# Substitutions in a minibinder against a halobacterial histidine kinase

The target is a histidine kinase from Halobacteria, possibly a single domain of it.

Target sequence: MGGEKTLNETLLRIVAERLGSLSIVDTVRVFPYEKPDAVVAEFVADYYPEDVRRVELECRVYTNGDFSITYREVRSSTDWMARWDRHANPHNNRDHYHEPPRARTDDAVDASYPDDVLEVVSVVLSDVDDRLGDVWDDTPAE

Starting binder sequence: GEKKYKYYLRLPSFDEKKILAFVNRVLAKFNPEDILTVEVKLLESMKGRINVFVIIEAREGALR

Structure prediction before any mutation:
Amino acid sequence: MGGEKTLNETLLRIVAERLGSLSIVDTVRVFPYEKPDAVVAEFVADYYPEDVRRVELECRVYTNGDFSITYREVRSSTDWMARWDRHANPHNNRDHYHEPPRARTDDAVDASYPDDVLEVVSVVLSDVDDRLGDVWDDTPAE
Amino acid sequence: GEKKYKYYLRLPSFDEKKILAFVNRVLAKFNPEDILTVEVKLLESMKGRINVFVIIEAREGALR
């Protein structure tokens, strides 16, 4: 196939609607609106400790079934990031996970995600839910 | 000045007595005359756990 890998606009809008329905989510943006590249959900800041200034989930979904989903806590200290990926890479596992707290390219480990990207979003949201509790365990009492 | 204080408790399920005890424990940390607002928010997780947030806006120096 000589064609380009393109972003799946229809699926991105479905993901945006799902994220926008969640109580933990403050805003959802689709960039650019006319021809979406990404969906970015910003979480309600009040649910996170003071050191965490912003929490985001960025979703990119492609027509060939590839995806990249990044969770980021923007902190006064060092940011905390995790990334769930499906794309070809030199190590042959299309599905891989970039481990927190840095989610570096070299931090990839093999993973196995559901074929259906909407089910992948459910997996990611379950991990984000677990992280919500863990983020408070990482913060010392003032 | 004024400052915002946040407290968190995660429970395996809804438990009114534990939630109220937590809220009272948090409030006891403050001089009542210095508290401006108290918010208690409950957020049910995907796994049925209950996240409890107590958010207090208070004057600086309100902590006992």
């Amino acid at each position: 196939m000589g064609g380009e890998k393109t972003l799946n606009e229809t699926l991105l809008r479905i993901v945006a609607e799902r994220l926008g329905s969640l109580s933990i989510v403050d805003t959802v943006r689709v960039f650019p609106y006319e021809k979406p590249d990404a969906v970015v959900a910003e979480f309600v800041a009040d649910y996170y400790p003071e050191d965490v200034r912003r929490v985001e989930l960025e979703c990119r979904v492609y027509t060939n079934g590839d995806f990249s989903i990044t969770y980021r806590e923007v902190r006064s200290s060092t940011d905390w990031m995790a990334r769930w990926d499906r794309h070809a890479n030199p190590h042959n596992n299309r599905d891989h996970y970039h481990e927190p707290p840095r989610a570096r390219t070299d931090d990839a480990v093999d993973a196995s995600y559901p074929d259906d990207v909407l089910e992948v979003v459910s997996v990611v949201l379950s991990d984000v839910d677990d992280r919500l509790g863990d983020v408070w365990d990482d913060t010392p009492a003032e | 000045g004024e400052k915002k204080y946040k407290y968190y408790l995660r429970l395996p399920s809804f438990d009114e007595k534990k939630i109220l005890a937590f809220v009272n424990r948090v409030l006891a940390k403050f001089n009542p005359e210095d508290i401006l607002t108290v918010e208690v928010k409950l957020l049910e997780s995907m796994k049925g756990r209950i996240n409890v947030f107590v958010i207090i806006e208070a004057r600086e120096g309100a902590l006992r």

All structures here are computed rather than measured, so read every effect on binding as a prediction.

## Design 1: p.Tyr8Met and p.Ile55Thr

Q: Is the binder with p.Tyr8Met and p.Ile55Thr predicted to bind worse than the starting sequence, the initial working design?

A: Yes, worse. On the binder's first strand, Met8 lies against target Gly133 and Trp136, as Tyr8 does. On the third strand, Thr55 loses the contact Ile55 makes with target Asp46. That loss may contribute, but the substitutions are not tested separately. Neither is kept.

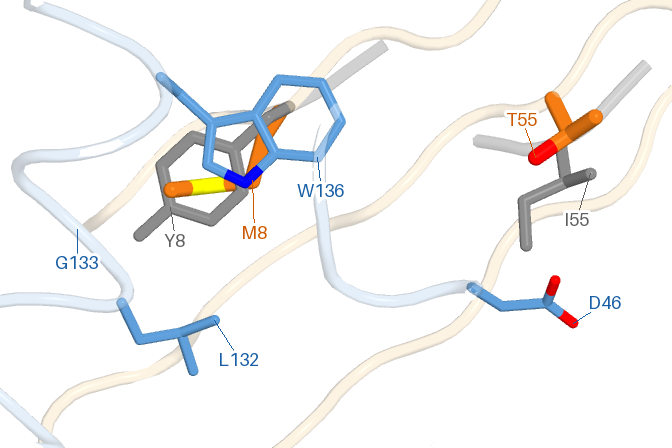
p.Tyr8Met and p.Ile55Thr, with old side chains gray, new ones orange, and target Asp46, Leu132, Gly133 and Trp136 blue. Only one of the repeated predictions is pictured each time, with dashes for its possible hydrogen bonds; the text follows the consensus of the predictions, so the two can differ.

## Design 2: p.Tyr8His and p.Ser45Lys

Q: With p.Tyr8His and p.Ser45Lys, is the binder expected to become less sticky toward the target?

A: Yes, far less sticky. Binder His8 still touches target Trp136 but leaves Gly133. On the second strand, Ser45 hydrogen-bonds to target Asp129, whereas Lys45 rests against it, forms a salt bridge and bonds to its backbone. These reasonable-looking contacts do not explain so large a drop. The working design is unchanged.

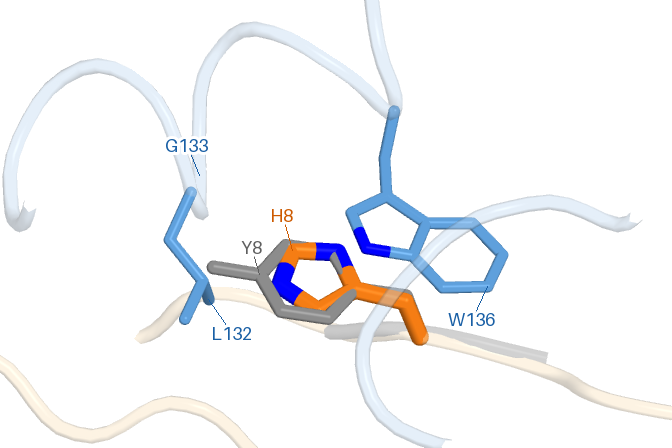
p.Tyr8His with target Leu132, Gly133 and Trp136.

## Design 3: p.Tyr8Met and p.Ile55Val

Q: A quick check on p.Tyr8Met with p.Ile55Val: predicted gain, loss or wash?

A: Loss. Binder Met8 again meets target Gly133 and Trp136, while Val55 has no steady hold on target Asp46. Valine is nonpolar but, like threonine, shorter than isoleucine, so reach may matter. The shared Met8 could equally be responsible for both losses. The pair is dropped.

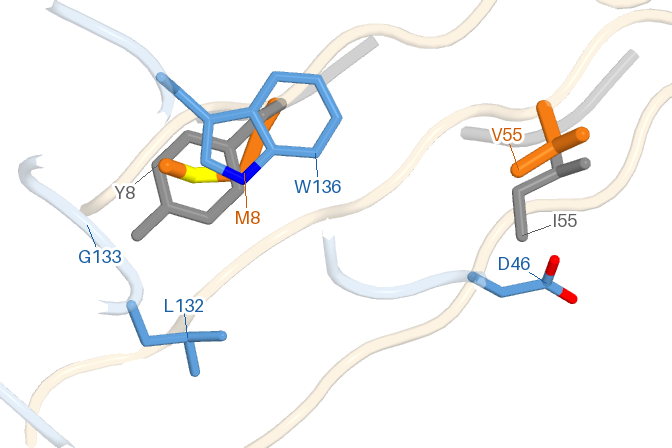
p.Tyr8Met and p.Ile55Val with target Asp46, Leu132, Gly133 and Trp136.

## Design 4: p.Lys6Met and p.Arg10His

Q: Do p.Lys6Met and p.Arg10His make the modelled binder–target association less stable?

A: Yes, much less stable. In the working design's first strand, Lys6 hydrogen-bonds to the backbone of target Ala45 and Tyr48, pairs with Glu50 and leans on Trp136. Binder Arg10 touches target Gly133. The variant cannot be placed reliably, so its contacts are unknown. Methionine lacks lysine's charge and hydrogen-bond donor, a plausible cost. Neither substitution is kept.

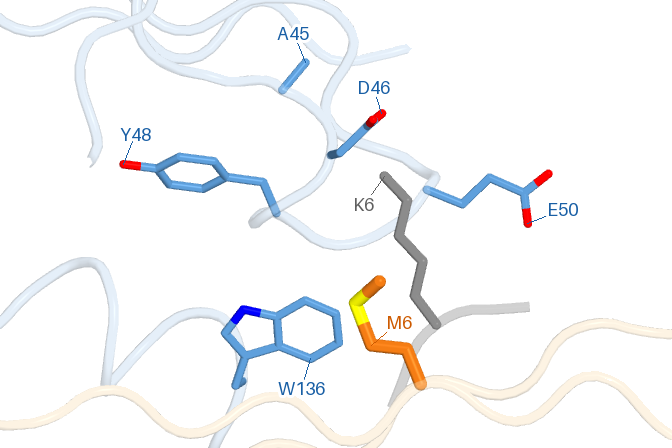
p.Lys6Met with target Ala45, Asp46, Tyr48, Glu50 and Trp136.

## Design 5: p.Tyr8Asn and p.Lys41Arg

Q: Is the variant with p.Tyr8Asn and p.Lys41Arg predicted to bind worse?

A: No, about equally. Binder Asn8 retains target Trp136 but not Gly133. On the second strand, Arg41 preserves lysine's salt bridge to target Asp46 and adds close contact with Asp46 and Tyr47. Either asparagine is tolerated or the larger arginine offsets its cost. The working design stands.

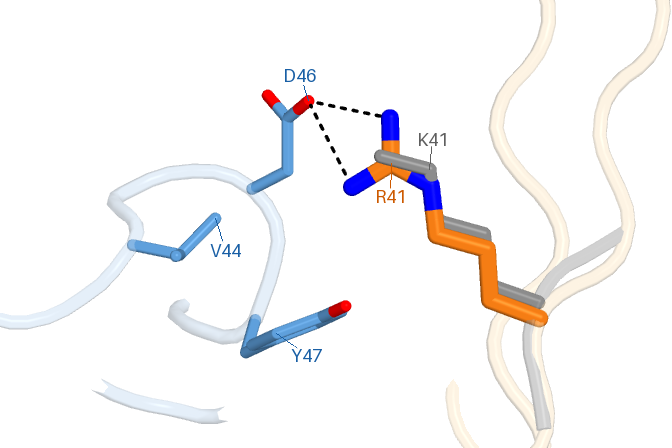
p.Lys41Arg with target Val44, Asp46 and Tyr47.

## Design 6: p.Lys6Arg and p.Arg49Thr

Q: With p.Lys6Arg and p.Arg49Thr, does the binder's predicted stickiness fall?

A: No, it stays about level. Binder Arg6 keeps the bond to target Tyr48's backbone and forms a salt bridge with Asp46, giving up Ala45, Glu50 and Trp136. On the third strand, Thr49 loses arginine's salt bridges to target Asp129 and Asp130. Those bridges may be dispensable, although new contacts elsewhere could compensate. The pair is not adopted.

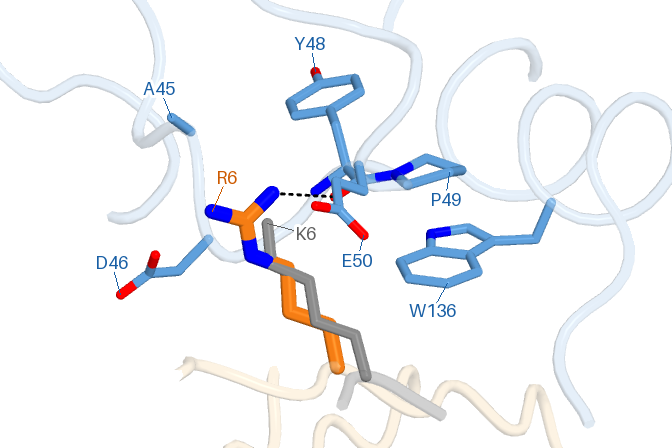
p.Lys6Arg with target Ala45, Asp46, Tyr48, Glu50 and Trp136.

## Design 7: p.Tyr8Glu and p.Ser45His

Q: For p.Tyr8Glu with p.Ser45His, is the prediction a gain, loss or wash?

A: A large loss. No dependable binding arrangement emerges. Binder Glu8 would put a charge where tyrosine covers target Gly133 and Trp136, and binder His45 would put a ring where serine bonds to target Asp129. Either could be disruptive, and both are discarded.

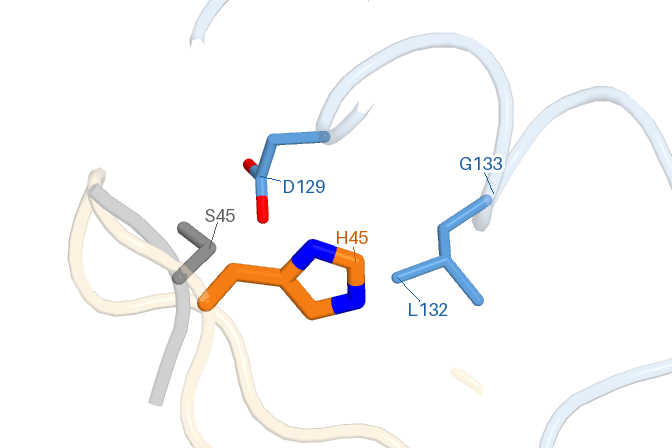
p.Ser45His with target Asp129, Leu132 and Gly133.

## Design 8: p.Leu43Tyr and p.Lys47Asn

Q: Do p.Leu43Tyr and p.Lys47Asn lower the computed stability of the complex?

A: No, stability is about the same. On the binder's second strand, Tyr43 keeps leucine's contacts with target Ile24 and Tyr47, reaches Leu132 and hydrogen-bonds to Asp129. In the following loop, Asn47 loses lysine's salt bridge to target Asp130. The effects may cancel, or both may be small. The working design stays.

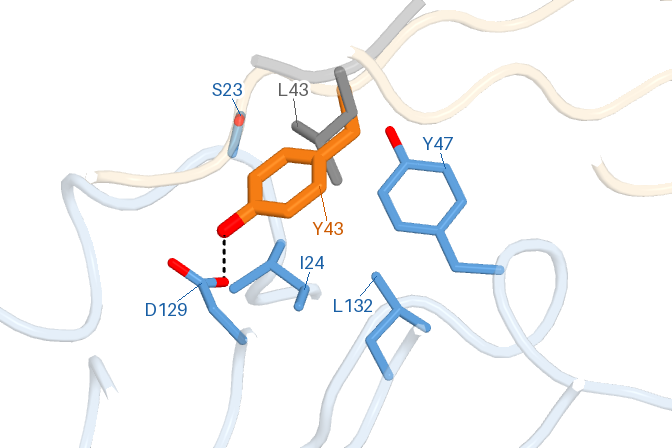
p.Leu43Tyr with target Ile24, Tyr47, Asp129 and Leu132.

## Design 9: p.Glu16Pro and p.Glu39Thr

Q: Is the variant with p.Glu16Pro and p.Glu39Thr expected to bind worse?

A: No, about equally. Position 16, in the binder's first helix, makes no lasting target contact as either residue. On the second strand, Thr39 removes a negative charge near target Asp46. Like charges repel, but the result suggests this repulsion costs little. Neither substitution is carried forward.

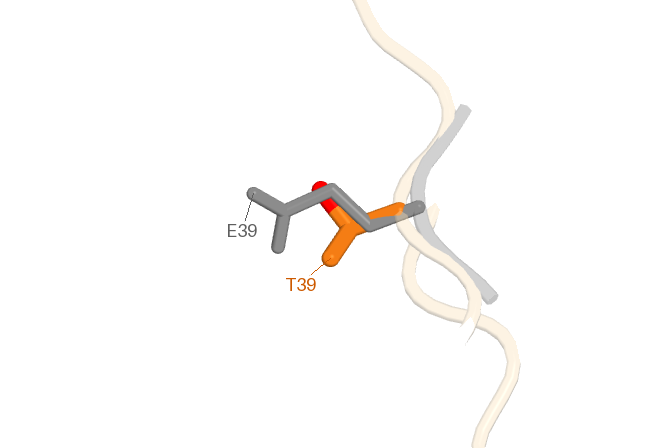
p.Glu39Thr, with no target residue close enough to draw.

## Design 10: p.Arg10Asn and p.Asn51Ile

Q: With p.Arg10Asn and p.Asn51Ile, is the binder predicted to become less sticky?

A: Yes, much less sticky. In the working design, Arg10 meets target Gly133, and Asn51, on the third strand, only grazes target Asp129 and Leu132. The variant's placement is too uncertain to show whether the shorter Asn10 or the branched, nonpolar Ile51 is the problem. Both are dropped.

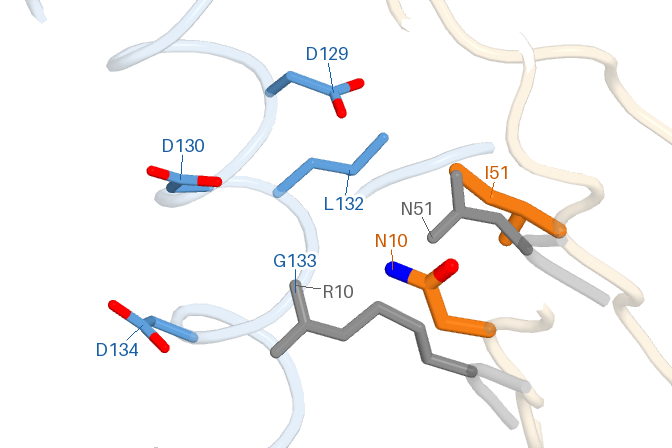
p.Arg10Asn and p.Asn51Ile with target Asp129, Asp130, Leu132, Gly133 and Asp134.

## Design 11: p.Lys6Tyr and p.Asn51Tyr

Q: A quick check on p.Lys6Tyr with p.Asn51Tyr: computed gain, loss or wash?

A: A large loss. The modelled complex is unreliable, so only the old contacts offer clues. Binder Tyr6 cannot reproduce lysine's salt bridge to target Glu50, and a bulky ring at binder position 51 may crowd the target helix around Asp129 and Leu132. The starting sequence remains the working design.

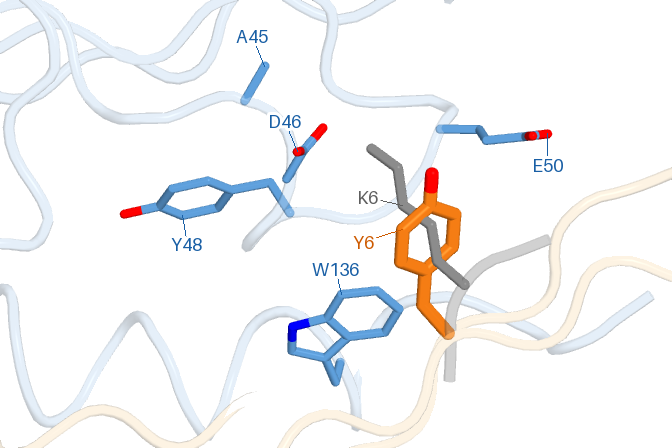
p.Lys6Tyr with target Ala45, Asp46, Tyr48, Glu50 and Trp136.

## Design 12: p.Tyr8Phe and p.Glu57Arg

Q: Do p.Tyr8Phe and p.Glu57Arg make the predicted association less stable?

A: No, it becomes more stable. Binder Phe8 keeps tyrosine's contacts with target Gly133 and Trp136, while binder Arg10 shifts from target Gly133 to bond with the backbone of Asp129. Third-strand position 57 has no steady target contact before or after. A ring without a hydroxyl may suit this nonpolar patch, or Arg57 may attract the acidic target from a distance. Both substitutions enter the working design.

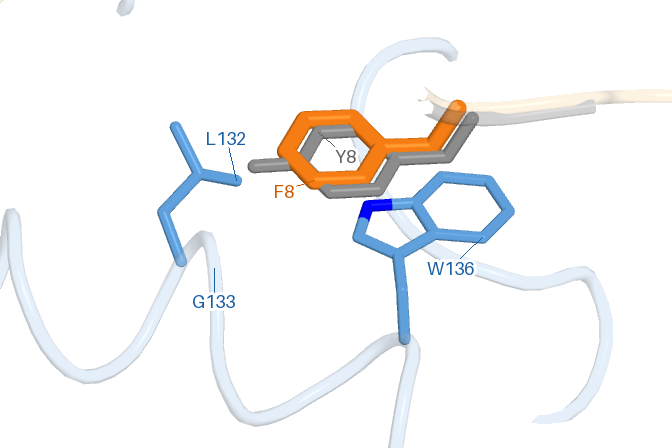
p.Tyr8Phe with target Leu132, Gly133 and Trp136.

## Design 13: p.Phe8Ile and p.Leu43Gln

Q: Is the variant with p.Phe8Ile and p.Leu43Gln predicted to bind worse than the updated working design?

A: Yes, far worse. Binder Ile8 touches target Trp136 but loses Gly133, and binder Gln43 keeps target Tyr47 while adding Ile24. Elsewhere, binder Lys6 loses a salt bridge to target Asp46, and binder Arg10 trades target Asp129 for Gly133. Removing the ring may unsettle the first strand, or polar glutamine may suit its nonpolar neighbours poorly. Neither is kept.

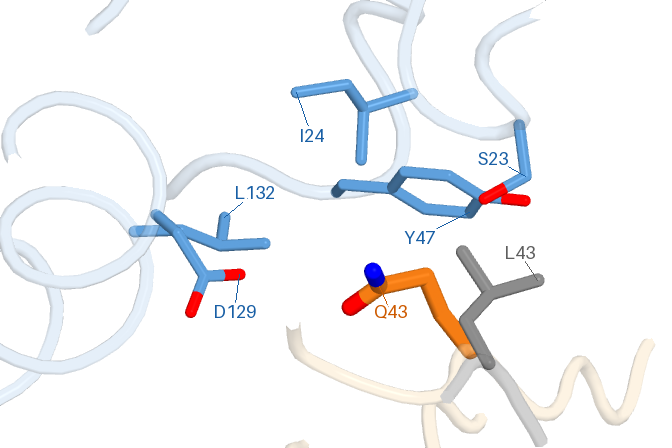
p.Leu43Gln with target Ile24, Tyr47, Asp129 and Leu132.

## Design 14: p.Leu43Ala and p.Arg49Glu

Q: With p.Leu43Ala and p.Arg49Glu, is the binder expected to become less sticky?

A: No, stickier. Binder Ala43 gives up leucine's contact with target Tyr47 and merely brushes Ser23 and Ile24. Binder Glu49 loses the salt bridges to target Asp129 and Asp130. These losses do not explain the gain. However, binder Lys4, Phe8 and Ser45 now press against target Asp46, Leu132 and Asp129, respectively, so shorter side chains may let the sheet settle differently. Both substitutions join the working design.

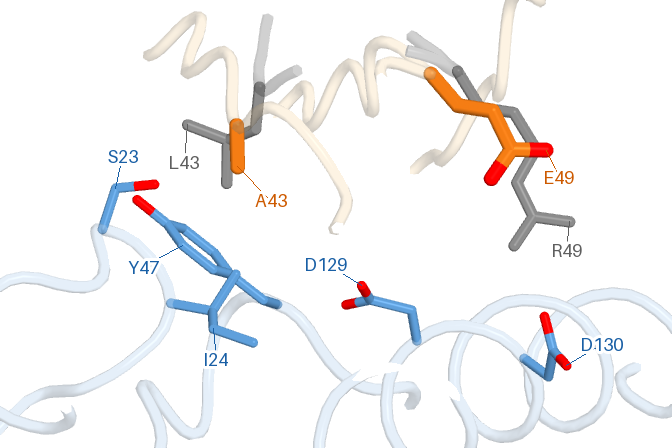
p.Leu43Ala and p.Arg49Glu with target Ser23, Ile24, Tyr47, Asp129 and Asp130.

## Design 15: p.Lys29Leu and p.Asn51His

Q: For p.Lys29Leu with p.Asn51His, is the prediction a gain, loss or wash?

A: A large loss. In the binder's first helix, Leu29 loses lysine's faint contact with target Glu142. Binder His51 rests against target Leu132, which asparagine only skims. Meanwhile, binder Phe8 moves from target Leu132 to Gly133, and binder Arg10 loses its bond to target Asp129. Histidine may displace useful neighbours, though Leu29 could also contribute. The working design is unchanged.

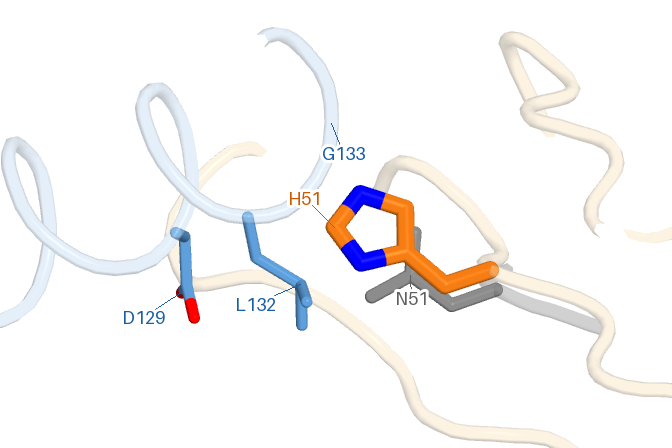
p.Asn51His with target Asp129, Leu132 and Gly133.

## Design 16: p.Ser45Thr and p.Met46Gln

Q: Do p.Ser45Thr and p.Met46Gln make the modelled association less stable?

A: No, it becomes more stable. Binder Thr45 sits against target Asp129, as serine does. In the adjoining loop, Gln46 keeps methionine's contacts with target Leu125 and Ser126, and its backbone still bonds to Asp129. It gives up packing against target Ser122 and Asp129 but gains a hydrogen bond to Arg18. An amide is a good acceptor for arginine, which may explain the gain, although threonine's share is unknown. Both substitutions are kept.

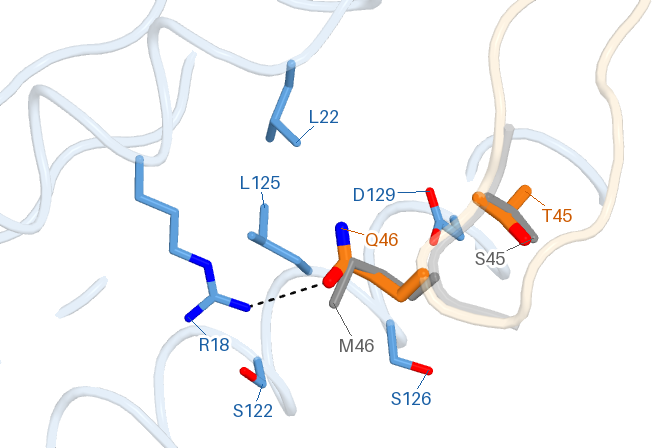
p.Ser45Thr and p.Met46Gln with target Arg18, Ser122, Leu125, Ser126 and Asp129.

## The resulting binder

Design 16 is the best overall and is predicted to bind far better than the start, with a confidently modelled interface. It carries p.Tyr8Phe, p.Leu43Ala, p.Ser45Thr, p.Met46Gln, p.Arg49Glu and p.Glu57Arg.

Final binder sequence: GEKKYKYFLRLPSFDEKKILAFVNRVLAKFNPEDILTVEVKLAETQKGEINVFVIIRAREGALR

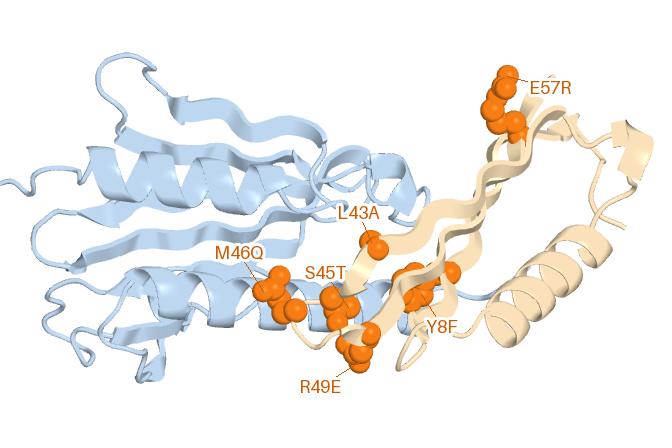
The whole final complex, with the target pale blue, the binder pale orange and side chains that differ from the start as orange spheres.

## What this target wants from a binder

Because substitutions come in pairs, preferences at single positions are inferences. The predictions favor a sheet with a nonpolar centre: binder Phe8 against target Leu132 and Trp136, binder Phe53 against target Tyr47 and Leu132, and binder Ile55 against target Asp46 and Tyr47. Binder Lys41 also leans on target Tyr47.

Around that centre, they favor positive side chains at binder positions 4 and 6 beside target Asp46, and binder Arg10 bonding to target Asp129's backbone. A small hydroxyl-bearing residue at binder position 45 suits target Asp129, while binder Gln46 reaches target Arg18. Binder position 43 can be small, and position 49 needs no salt bridge.

The predictions argue against removing the positive charge at binder positions 6 or 10, shortening Ile55, placing a large residue at 45, or replacing Asn51 with anything bulkier. Extra contacts alone do not ensure stronger predicted binding.